# Mutations in an antibody Fv against bacterial 8-oxo-dGTP diphosphatase

Target, 8-oxo-dGTP diphosphatase: MKVVKVTGAIIQNKNKFLICRRGPNEKASGYWEFPGGKLELNETLEDCMLRELKEELCIDGVLHSLYDNYSFKAKEVTYDLYFFRIKKYHGKLTKTVHDAIKWVELKDFDNYSFLPGDEPLITKLKKDDNI

Starting Fv: VH: QVQLQESGPGLVAPSQSLSITCTVSGFSLTKYLVNWVRQPPGKGLEWLGMIDVDGDTDYNSALKSRLSISKDNSKSQVFLKMNSLHTDDTARYYCAREDLGGLAYWGQGTTVTVSS VL: DIVLTQSPASLSASVGETVTITCRASGNVGYNLAWYQQKQGKSPQLLVYYVSNLLDGVPSRFSGSGSGTQYSLKINSLQPDDFGSYYCQHHDDVWTFGGGTKLEIK

Folding the sequences together gives this model.
């Protein structure tokens, strides 16, 4: 069983969260996700998260904390998912690989089709009274 | 290589102010947060506060009214100031850099004694 | 703010014994819990991050565990080099250390 570590970013402005839609040439095109990507050789999870924010959204982020970690199994790959809360960021949000980015309240998430791997995070966020 | 080094006054009289400088090398203050921690003789670690990449600060709530943390990015220096010193403020003072969800890099610390 | 209560405050044990140090949080701290070792006269050193991840170079006889409000550091087969003080620590907007555990080797 192959294990792949992946980071994802929880970027919040008041009661809205940043979500991103996978582009037409991507696997699972049209599904929404929290922005992030796979851990590369010789980097920490935090370095991975910050690198992905720069690459995908052109921003320099400041991490707050690790919010959630869980495994998601798809066929022959186990994804070990790490979701970080982002304290703040610098730069203008500019999509590079996603075909849409949106600020959305949790109550409206049901209007969006998310990657199955992100659904446990969304469930936790909806139950969190301190978010 | 990541290094932090504290420099302070050694001895300070009660009711005066403490100023300590943390000089860093091997990383940029525009990319990493710096924390201050103290340890009274024979006692545990006490977090004092931090300064982030933008210069925003958070402080230990019990000490907040007496603390000020600032920095100069171009000089690679972080400053701790504590007012209205008490003999209970006698401690070893450390600066430390965050990594891996913790304080991965520490200075050697500088001892400050508050006494008449 | 979160308060971290460590127990025991001090502990004596023989070489080869297994010890467990606990850290109880006043509220849910999730994954953001670290452990430090401090040897006499030295700066603290990070041992464990995100509850259970060992820093490179930390012997595998150390292990961290826990969730929610209850966390532990376990040291199997104590060695003379393991004596010193141990601290748990949590962070979010503010950082909090536990009161410490002094481990003395007989």
């Amino acid at each position: 069983m192959k294990v792949v570590k992946v980071t994802g970013a929880i970027i919040q402005n008041k009661n809205k969260f940043l979500i991103c839609r996978r582009g037409p040439n991507e696997k699972a095109s049209g599904y929404w996700e929290f922005p992030g990507g796979k851990l590369e050789l010789n980097e920490t999870l935090e370095d991975c998260m910050l690198r992905e924010l720069k690459e995908e959204l052109c921003i320099d982020g400041v991490l707050h904390s690790l919010y959630d970690n869980y495994s998601f199994k798809a066929k022959e790959v186990t994804y070990d998912l790490y979701f970080f809360r982002i304290k703040k960021y610098h730069g203008k949000l500019t999509k590079t690989v996603h075909d849409a980015i949106k600020w959305v309240e949790l109550k409206d998430f049901d209007n969006y089709s998310f990657l199955p791997g992100d659904e446990p995070l969304i469930t936790k966020l909806k139950k969190d009274d301190n978010i | 290589q990541v290094q932090l080094q504290e420099s302070g006054p050694g001895l300070v009289a009660p009711s005066q102010s403490l100023s300590i400088t943390c000089t860093v090398s091997g990383f940029s203050l525009t990319k990493y947060l710096v924390n201050w921690v103290r340890q009274p003789p024979g006692k545990g670690l006490e977090w004092l506060g931090m300064i982030d990449v933008d210069g925003d600060t958070d402080y230990n709530s019990a000490l907040k009214s007496r603390l000020s943390i600032s920095k100069d990015n171009s000089k690679s220096q972080v400053f701790l100031k504590m007012n209205s010193l008490h003999t209970d403020d006698t401690a070893r003072y450390y600066c430390a850099r965050e990594d891996l969800g913790g304080l991965a890099y520490w200075g050697q610390g500088t001892t400050v004694t508050v006494s008449s | 703010d979160i308060v971290l209560t460590q127990s025991p405050a001090s502990l004596s044990a023989s070489v080869g014994e297994t010890v467990t140090i606990t850290c109880r949080a006043s509220g849910n701290v999730g994954y953001n819990l670290a452990w430090y070792q401090q040897k006499q006269g030295k700066s603290p050193q990070l041992l464990v991050y995100y509850v259970s991840n060992l820093l490179d170079g930390v012997p595998s006889r150390f292990s961290g565990s826990g969730s929610g409000t209850q966390y532990s550091l376990k040291i199997n087969s104590l060695q003379p080099d393991d004596f010193g003080s141990y601290y748990c620590q949590h962070h979010d907007d503010v950082w909090t250390f536990g009161g410490g555990t002094k481990l003395e080797i007989k």

The site spans a loop and helix carrying target T44, E46 and D47, a strand stretch from V62 to N69, and another strand with F84, R85, K87, K88 and H90. It offers acidic, greasy and basic patches.

Numbering is sequential along each chain, and binder residues are marked heavy or light. All structures and outcomes here are computed, with no experimental check. Each mutant is built on and compared with the incumbent, the best design so far.

## Light Y to V at position 31 and Y to F at position 50

Light Y31, in CDR-L1, lies against target L66, D68 and N69 and hydrogen bonds to the N69 backbone. Light Y50, in CDR-L2, hydrogen bonds to target E46 and rests on E46, L66 and F84.

Predicted binding after these mutations is weaker, and the mutant has no reliable placement. Valine has less reach and phenylalanine lacks the hydroxyl, so either could be responsible.

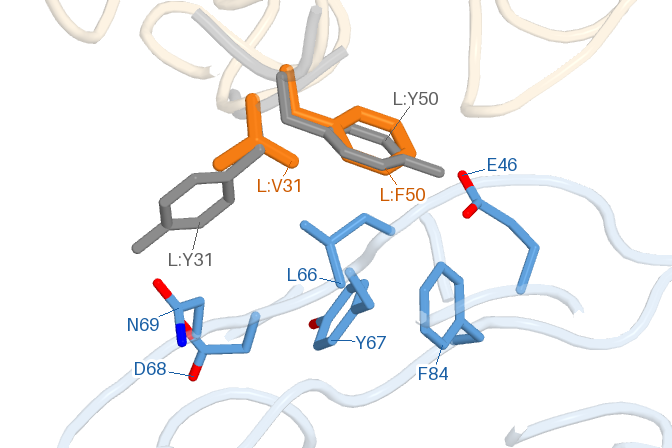
Light Y to V at 31 and Y to F at 50, overlaid on the earlier pose near target E46, L66, D68 and N69, with old side chains gray, new ones orange and target residues blue. Each close-up shows one of several predicted models, with close polar atoms joined by dashes; the discussion ignores those that don't recur across predictions.

## Light Y to N at position 31

This time only light Y31, the cover over target L66, D68 and N69, changes.

As a result of the mutation, predicted affinity is lost, and the pose becomes uncertain. A short, polar asparagine is probably a poor partner for the greasy target L66.

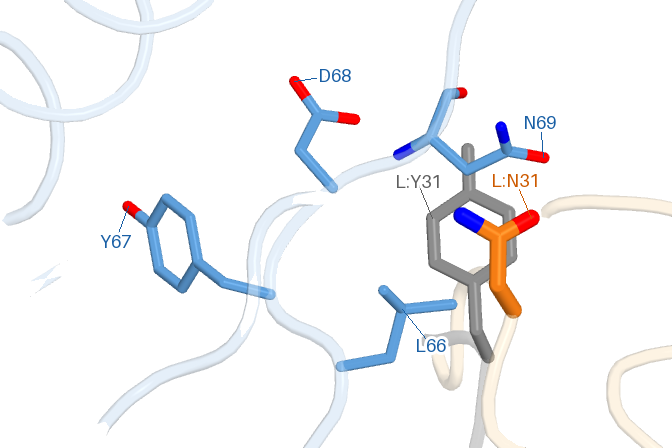
Light Y to N at 31, beside target L66, Y67, D68 and N69.

## Light N to W at position 32

Light N32 sits against target S65 and L66 and hydrogen bonds to the L66 backbone.

Following the mutation, the Fv is predicted to bind more weakly, with no dependable pose. Tryptophan may be too bulky for a spot where a small amide reaches the strand's backbone.

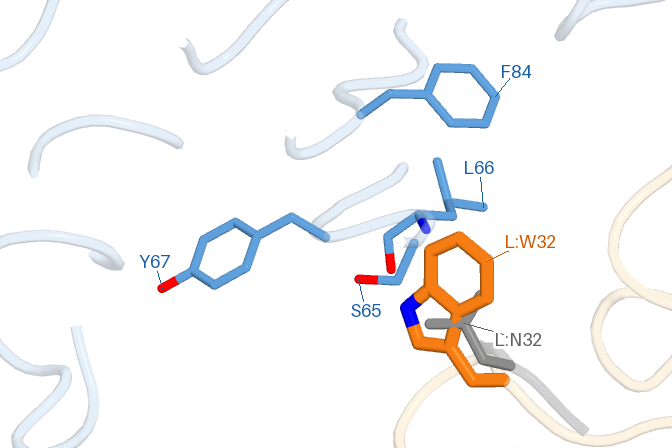
Light N to W at 32, overlaid on the earlier pose near target S65, L66 and F84.

## Light D to E at position 92

Light D92, in CDR-L3, only grazes target H64.

Predicted binding after the mutation is stronger, and this mutant becomes the incumbent. Light E92 packs against target H64, presumably because the extra methylene closes the gap. Elsewhere, heavy Y32 gains a hydrogen bond to target D47 and heavy D99 gains one to target T44, while heavy D52 loses its salt bridge to target K87. The benefit may therefore extend beyond the local contact.

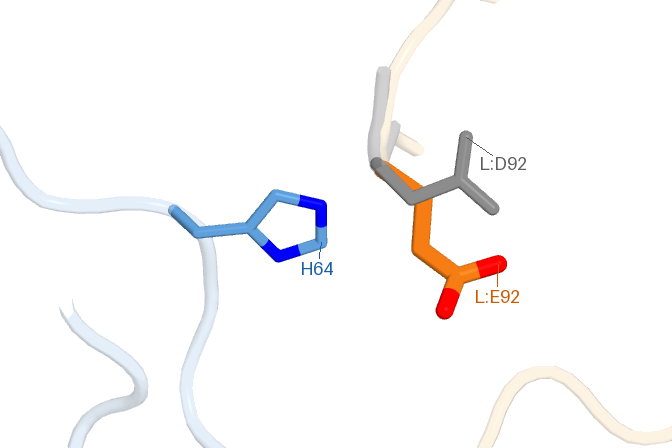
Light D to E at 92, beside target H64.

## Heavy D to S at position 52 and light D to T at position 93

Heavy D52, in CDR-H2, forms a salt bridge with target K88. Light D93 hydrogen bonds to target H64.

As a result of these mutations, much predicted affinity is lost, and no clear pose remains. Serine cannot replace the charge pairing with lysine, which is a plausible cause, but the threonine may also contribute.

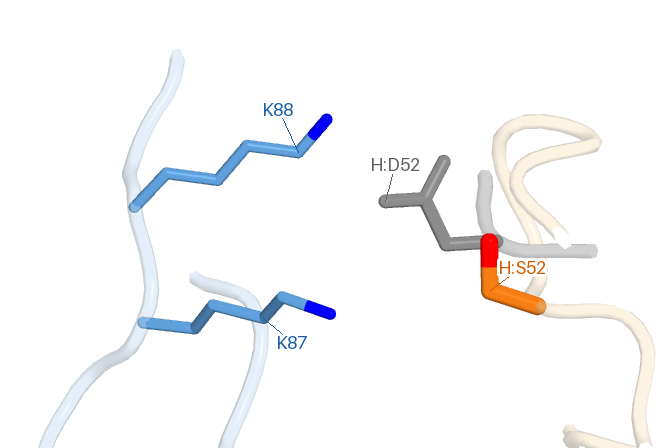
Heavy D to S at 52, beside target K87 and K88.

## Heavy V to P at position 53

Heavy V53 makes only glancing contact with target V62.

Following the mutation, the Fv is expected to bind about as strongly as before, so the incumbent stays. Proline settles against target V62, but exchanging one small nonpolar residue for another seems to matter little.

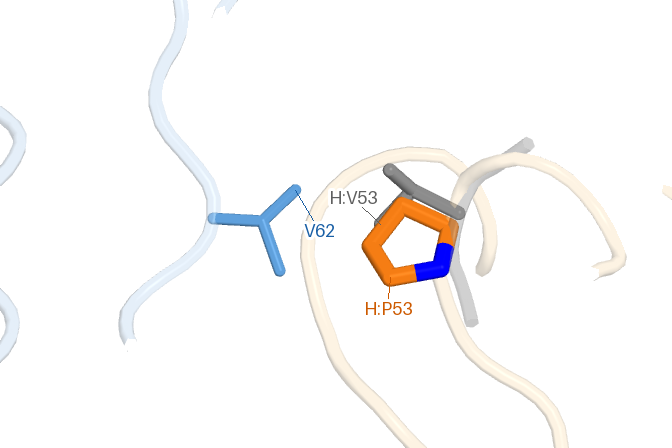
Heavy V to P at 53, beside target V62.

## Heavy D to E at position 58 and light Y to L at position 31

Heavy D58 forms a salt bridge with target K87. Light Y31 covers target L66, D68 and N69, now with hydrogen bonds to both D68 and the N69 backbone.

Predicted binding after these mutations is stronger, and both are carried forward. Heavy E58 has no consistent partner. Light L31 packs against target L66 and D68 without the hydrogen bonds, and light N32 picks up contact with target S65. Leucine may supply the nonpolar reach that valine and asparagine lack, although neither mutation can be credited separately.

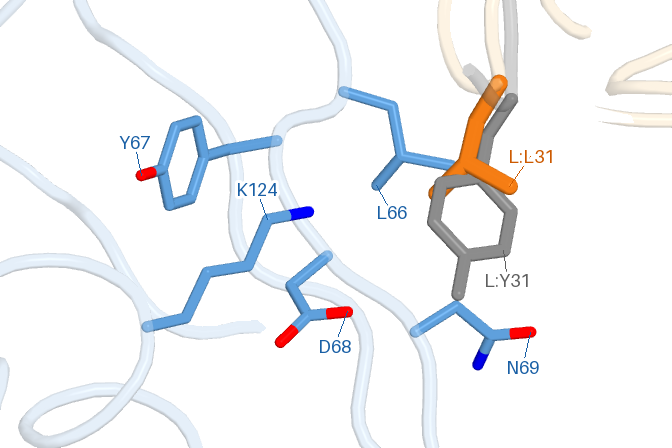
Light Y to L at 31, beside target L66, Y67, D68 and N69.

## Light D to P at position 93

Light D93 holds a hydrogen bond to target H64.

As a result of the mutation, predicted affinity is lost. Proline only brushes the histidine, so in this setting it appears to give up a polar contact without adding packing.

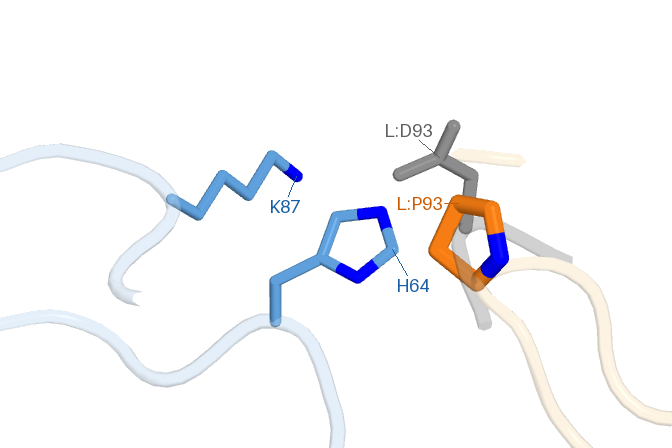
Light D to P at 93, beside target H64 and K87.

## Heavy D to L at position 54 and E to W at position 58

Heavy D54 forms a salt bridge with target K88, and both touches and hydrogen bonds to target H90. Heavy E58 has no lasting contact.

Following these mutations, the Fv is predicted to bind far more weakly and cannot be placed reliably. Two acids facing a basic patch become hydrophobic. Losing heavy D54 looks the likelier cause, though the tryptophan's bulk could also interfere.

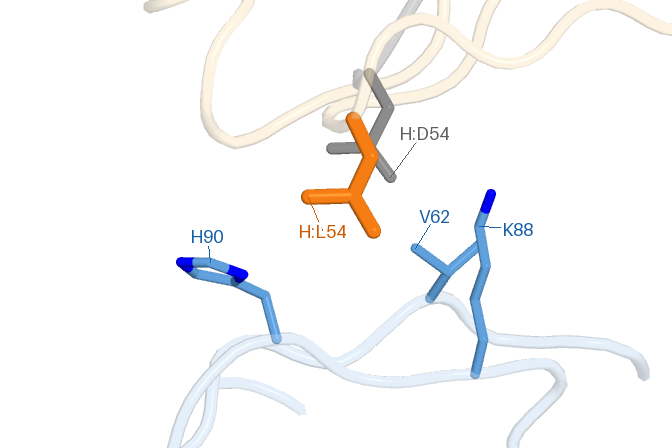
Heavy D to L at 54, beside target V62, K88 and H90.

## Heavy D to E at position 52

Heavy D52 pairs with target K88.

Predicted binding after the mutation is weaker. The longer glutamate bridges both target K87 and K88 and packs against K87, but heavy D54 loses its hydrogen bond to target H90. The added salt bridge may come at the cost of a neighbor's fit.

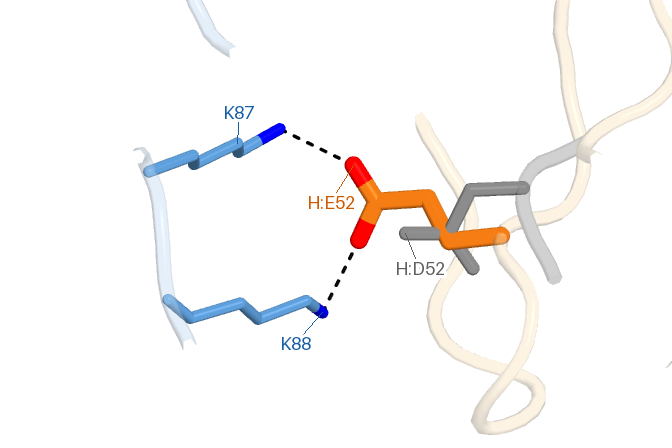
Heavy D to E at 52, beside target K87 and K88.

## Heavy D to E at position 52 and V to P at 53, light Y to F at position 49 and D to P at 93

Heavy D52 pairs with target K88, heavy V53 grazes target V62, and light D93 hydrogen bonds to target H64. Light Y49, a framework residue, has no regular target contact.

As a result of these mutations, predicted affinity is gained, and all four enter the incumbent. Heavy E52 bridges target K87 and K88, this time with the heavy D54 bond to target H90 intact, and heavy E58 also pairs with K87. Light P93 packs against target H64, and light E92 reaches target S65. Heavy P53 still only grazes target V62, and light F49 finds no steady partner.

Three of these mutations were neutral or harmful alone. Together they may seat the loops differently, but the light F49 mutation is never tested alone and could also play a part.

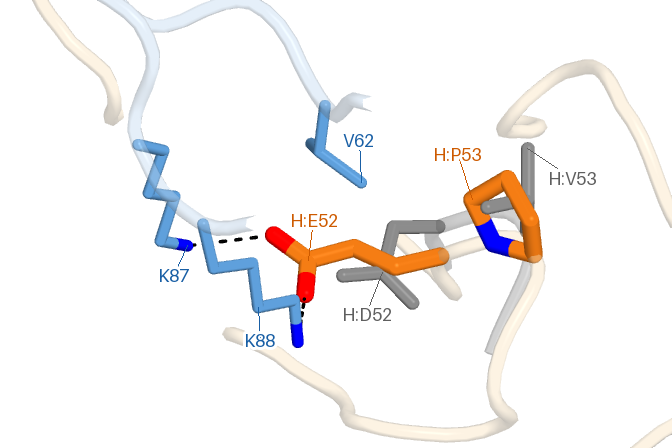
Heavy D to E at 52 and V to P at 53, beside target V62, K87 and K88.

## Heavy D to Y at position 56 and G to R at position 101

Heavy D56 forms a salt bridge with target K88. Heavy G101, in CDR-H3, hydrogen bonds to target E46 through its own backbone.

Following these mutations, the Fv is predicted to bind far more weakly, with no settled pose. Arginine might seem to suit target E46, but a close backbone approach may leave no room for it. The missing acid at heavy 56 is an equally possible cause.

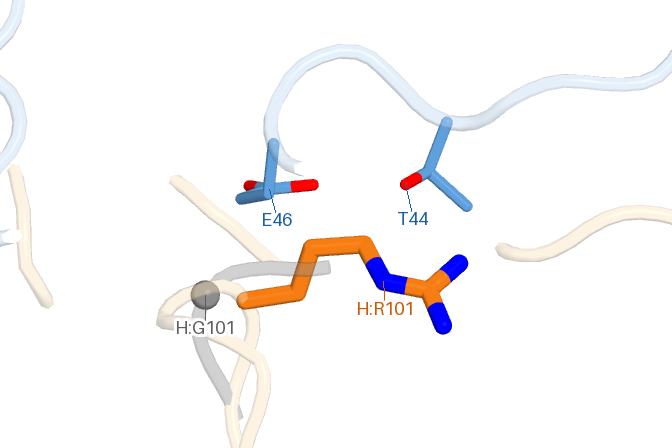
Heavy G to R at 101, beside target T44 and E46.

## Heavy P to F at position 53, D to H at 99, L to Y at 100 and G to H at 101

Heavy P53 grazes target V62. Heavy D99 and L100 both rest on target T44, and D99 hydrogen bonds to it while lying near the like charges of target E46 and D47. The backbones of heavy L100 and G101 bond to target E46.

Predicted binding after these mutations is far weaker, and the placement is unresolved. Three adjacent rings probably disrupt the close fit of CDR-H3, but no single mutation can be blamed.

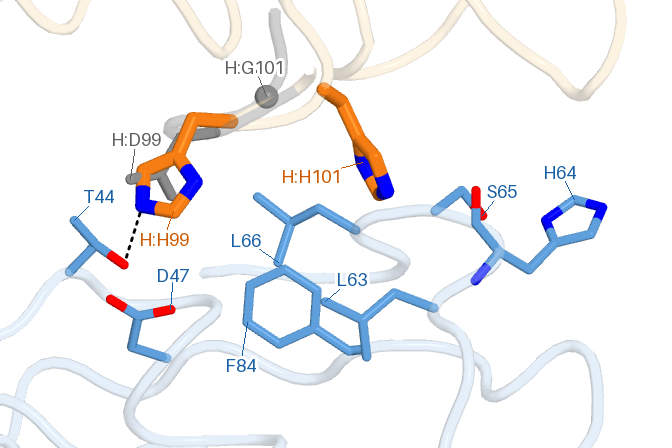
Heavy D to H at 99 and G to H at 101, with target T44, D47, H64 and L66.

## Light W to F at position 95

Light W95, in CDR-L3, makes no persistent contact with the target.

As a result of the mutation, predicted affinity is gained, and this mutant becomes the incumbent. Light F95 has no persistent contact either, so the contacts do not explain the gain. A smaller ring might change packing within the Fv.

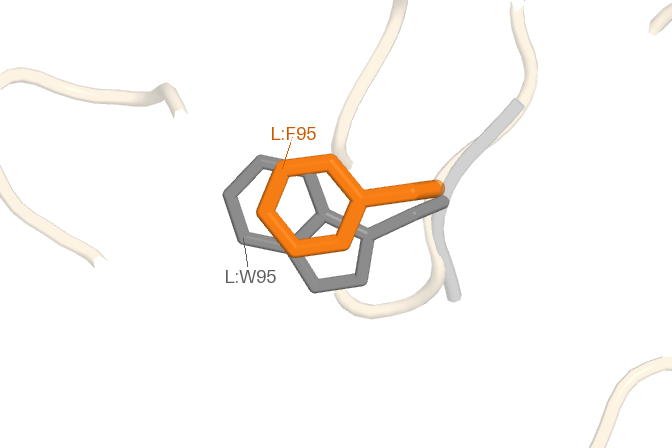
Light W to F at 95, with no target residue near enough to draw.

## Light Y to R at position 50 and P to T at position 93

Light Y50 hydrogen bonds to target E46 and lies against E46 and L66. Light P93 rests on target H64.

Following these mutations, the Fv is expected to bind far more weakly and has no trustworthy pose. Arginine could pair with target E46 but may cover L66 poorly. Threonine at light 93 also appeared in an earlier mutant with a large predicted loss, so it is suspect too.

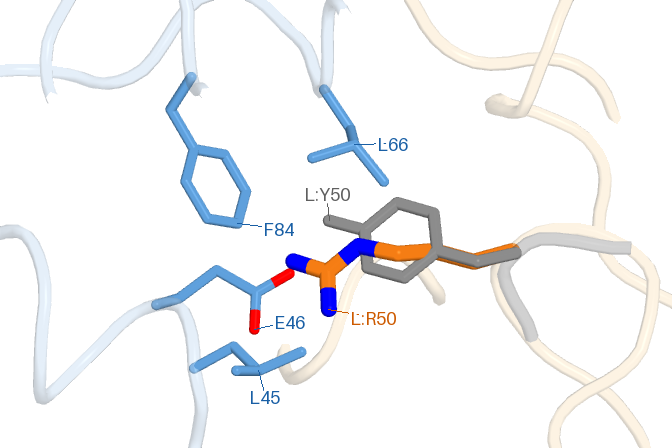
Light Y to R at 50, overlaid on the earlier pose near target E46, L66 and F84.

## Heavy D to T at position 54 and light Y to I at position 50

Heavy D54 engages target K88 and H90, while light Y50 spans target E46 and L66.

Predicted binding after these mutations is far weaker, again without a defined pose. Threonine cannot form the salt bridge, and isoleucine cannot form the side-chain hydrogen bond. Either loss might be enough.

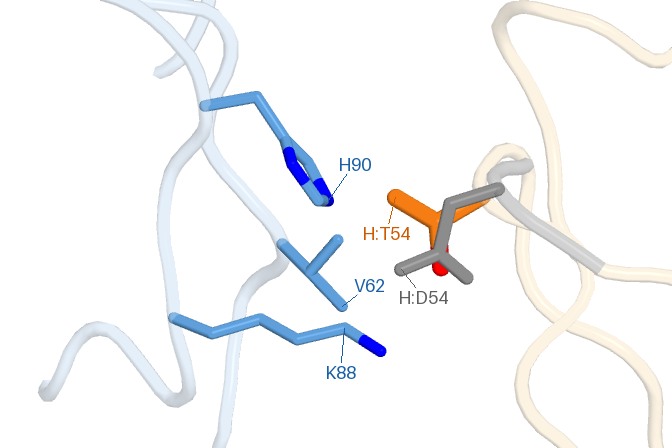
Heavy D to T at 54, overlaid on the earlier pose near target K88 and H90.

## Heavy D to T at position 99

Heavy D99 touches and hydrogen bonds to target T44, close to the acidic target E46 and D47.

As a result of the mutation, predicted affinity is lost. Threonine only skims target T44 and E46, although light N32 gains packing against target L66. The aspartate's hold on target T44 apparently outweighs any charge repulsion.

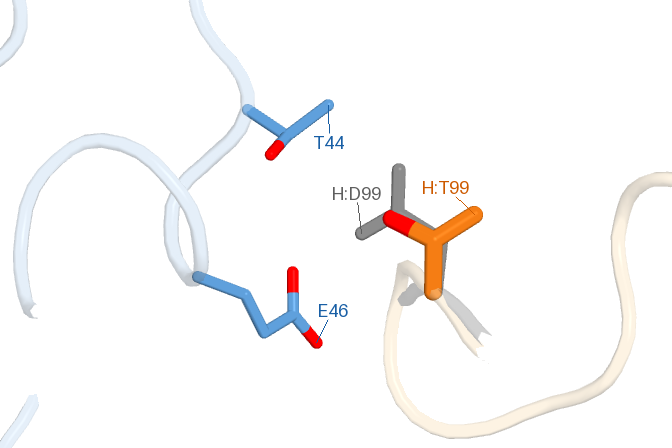
Heavy D to T at 99, beside target T44 and E46.

## The resulting design

The best design overall is the mutant that introduces light F95: VH: QVQLQESGPGLVAPSQSLSITCTVSGFSLTKYLVNWVRQPPGKGLEWLGMIEPDGDTEYNSALKSRLSISKDNSKSQVFLKMNSLHTDDTARYYCAREDLGGLAYWGQGTTVTVSS VL: DIVLTQSPASLSASVGETVTITCRASGNVGLNLAWYQQKQGKSPQLLVFYVSNLLDGVPSRFSGSGSGTQYSLKINSLQPDDFGSYYCQHHEPVFTFGGGTKLEIK

It carries heavy E52, P53 and E58, and light L31, F49, E92, P93 and F95. It is predicted to bind far more strongly than the starting Fv, and its interface is modelled with confidence.

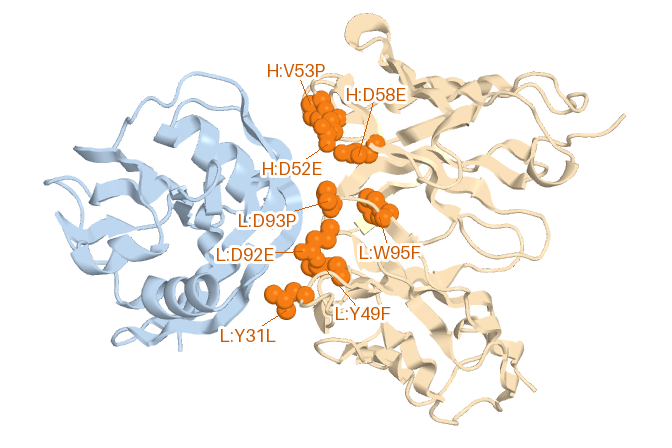
The whole final complex, with the target pale blue, the binder pale orange and side chains that differ from the start as orange spheres.

## What this target wants from a binder

The predictions favor acids at heavy 52, 54, 56 and 58, facing target K87, K88 and H90. Every mutant that removes one fares far worse, though always alongside other mutations. Around target T44, E46 and D47, they favor keeping heavy Y32, the hydrogen-bonding heavy D99, and heavy L100 and G101, whose backbones reach E46.

On the light chain, they favor a sizable nonpolar side chain such as leucine at 31 over target L66, a small amide at 32 for that residue's backbone, and tyrosine at 50 to span target E46 and L66. Target H64 suits glutamate at light 92, with proline at light 93 helpful only as part of a combination. Phenylalanine is preferred to tryptophan at light 95, for reasons the contacts leave open.

The predictions argue against neutralizing CDR-H2, adding bulk to CDR-H3 or light 32, putting a short side chain at light 31, and removing heavy D99 merely because like charges lie nearby.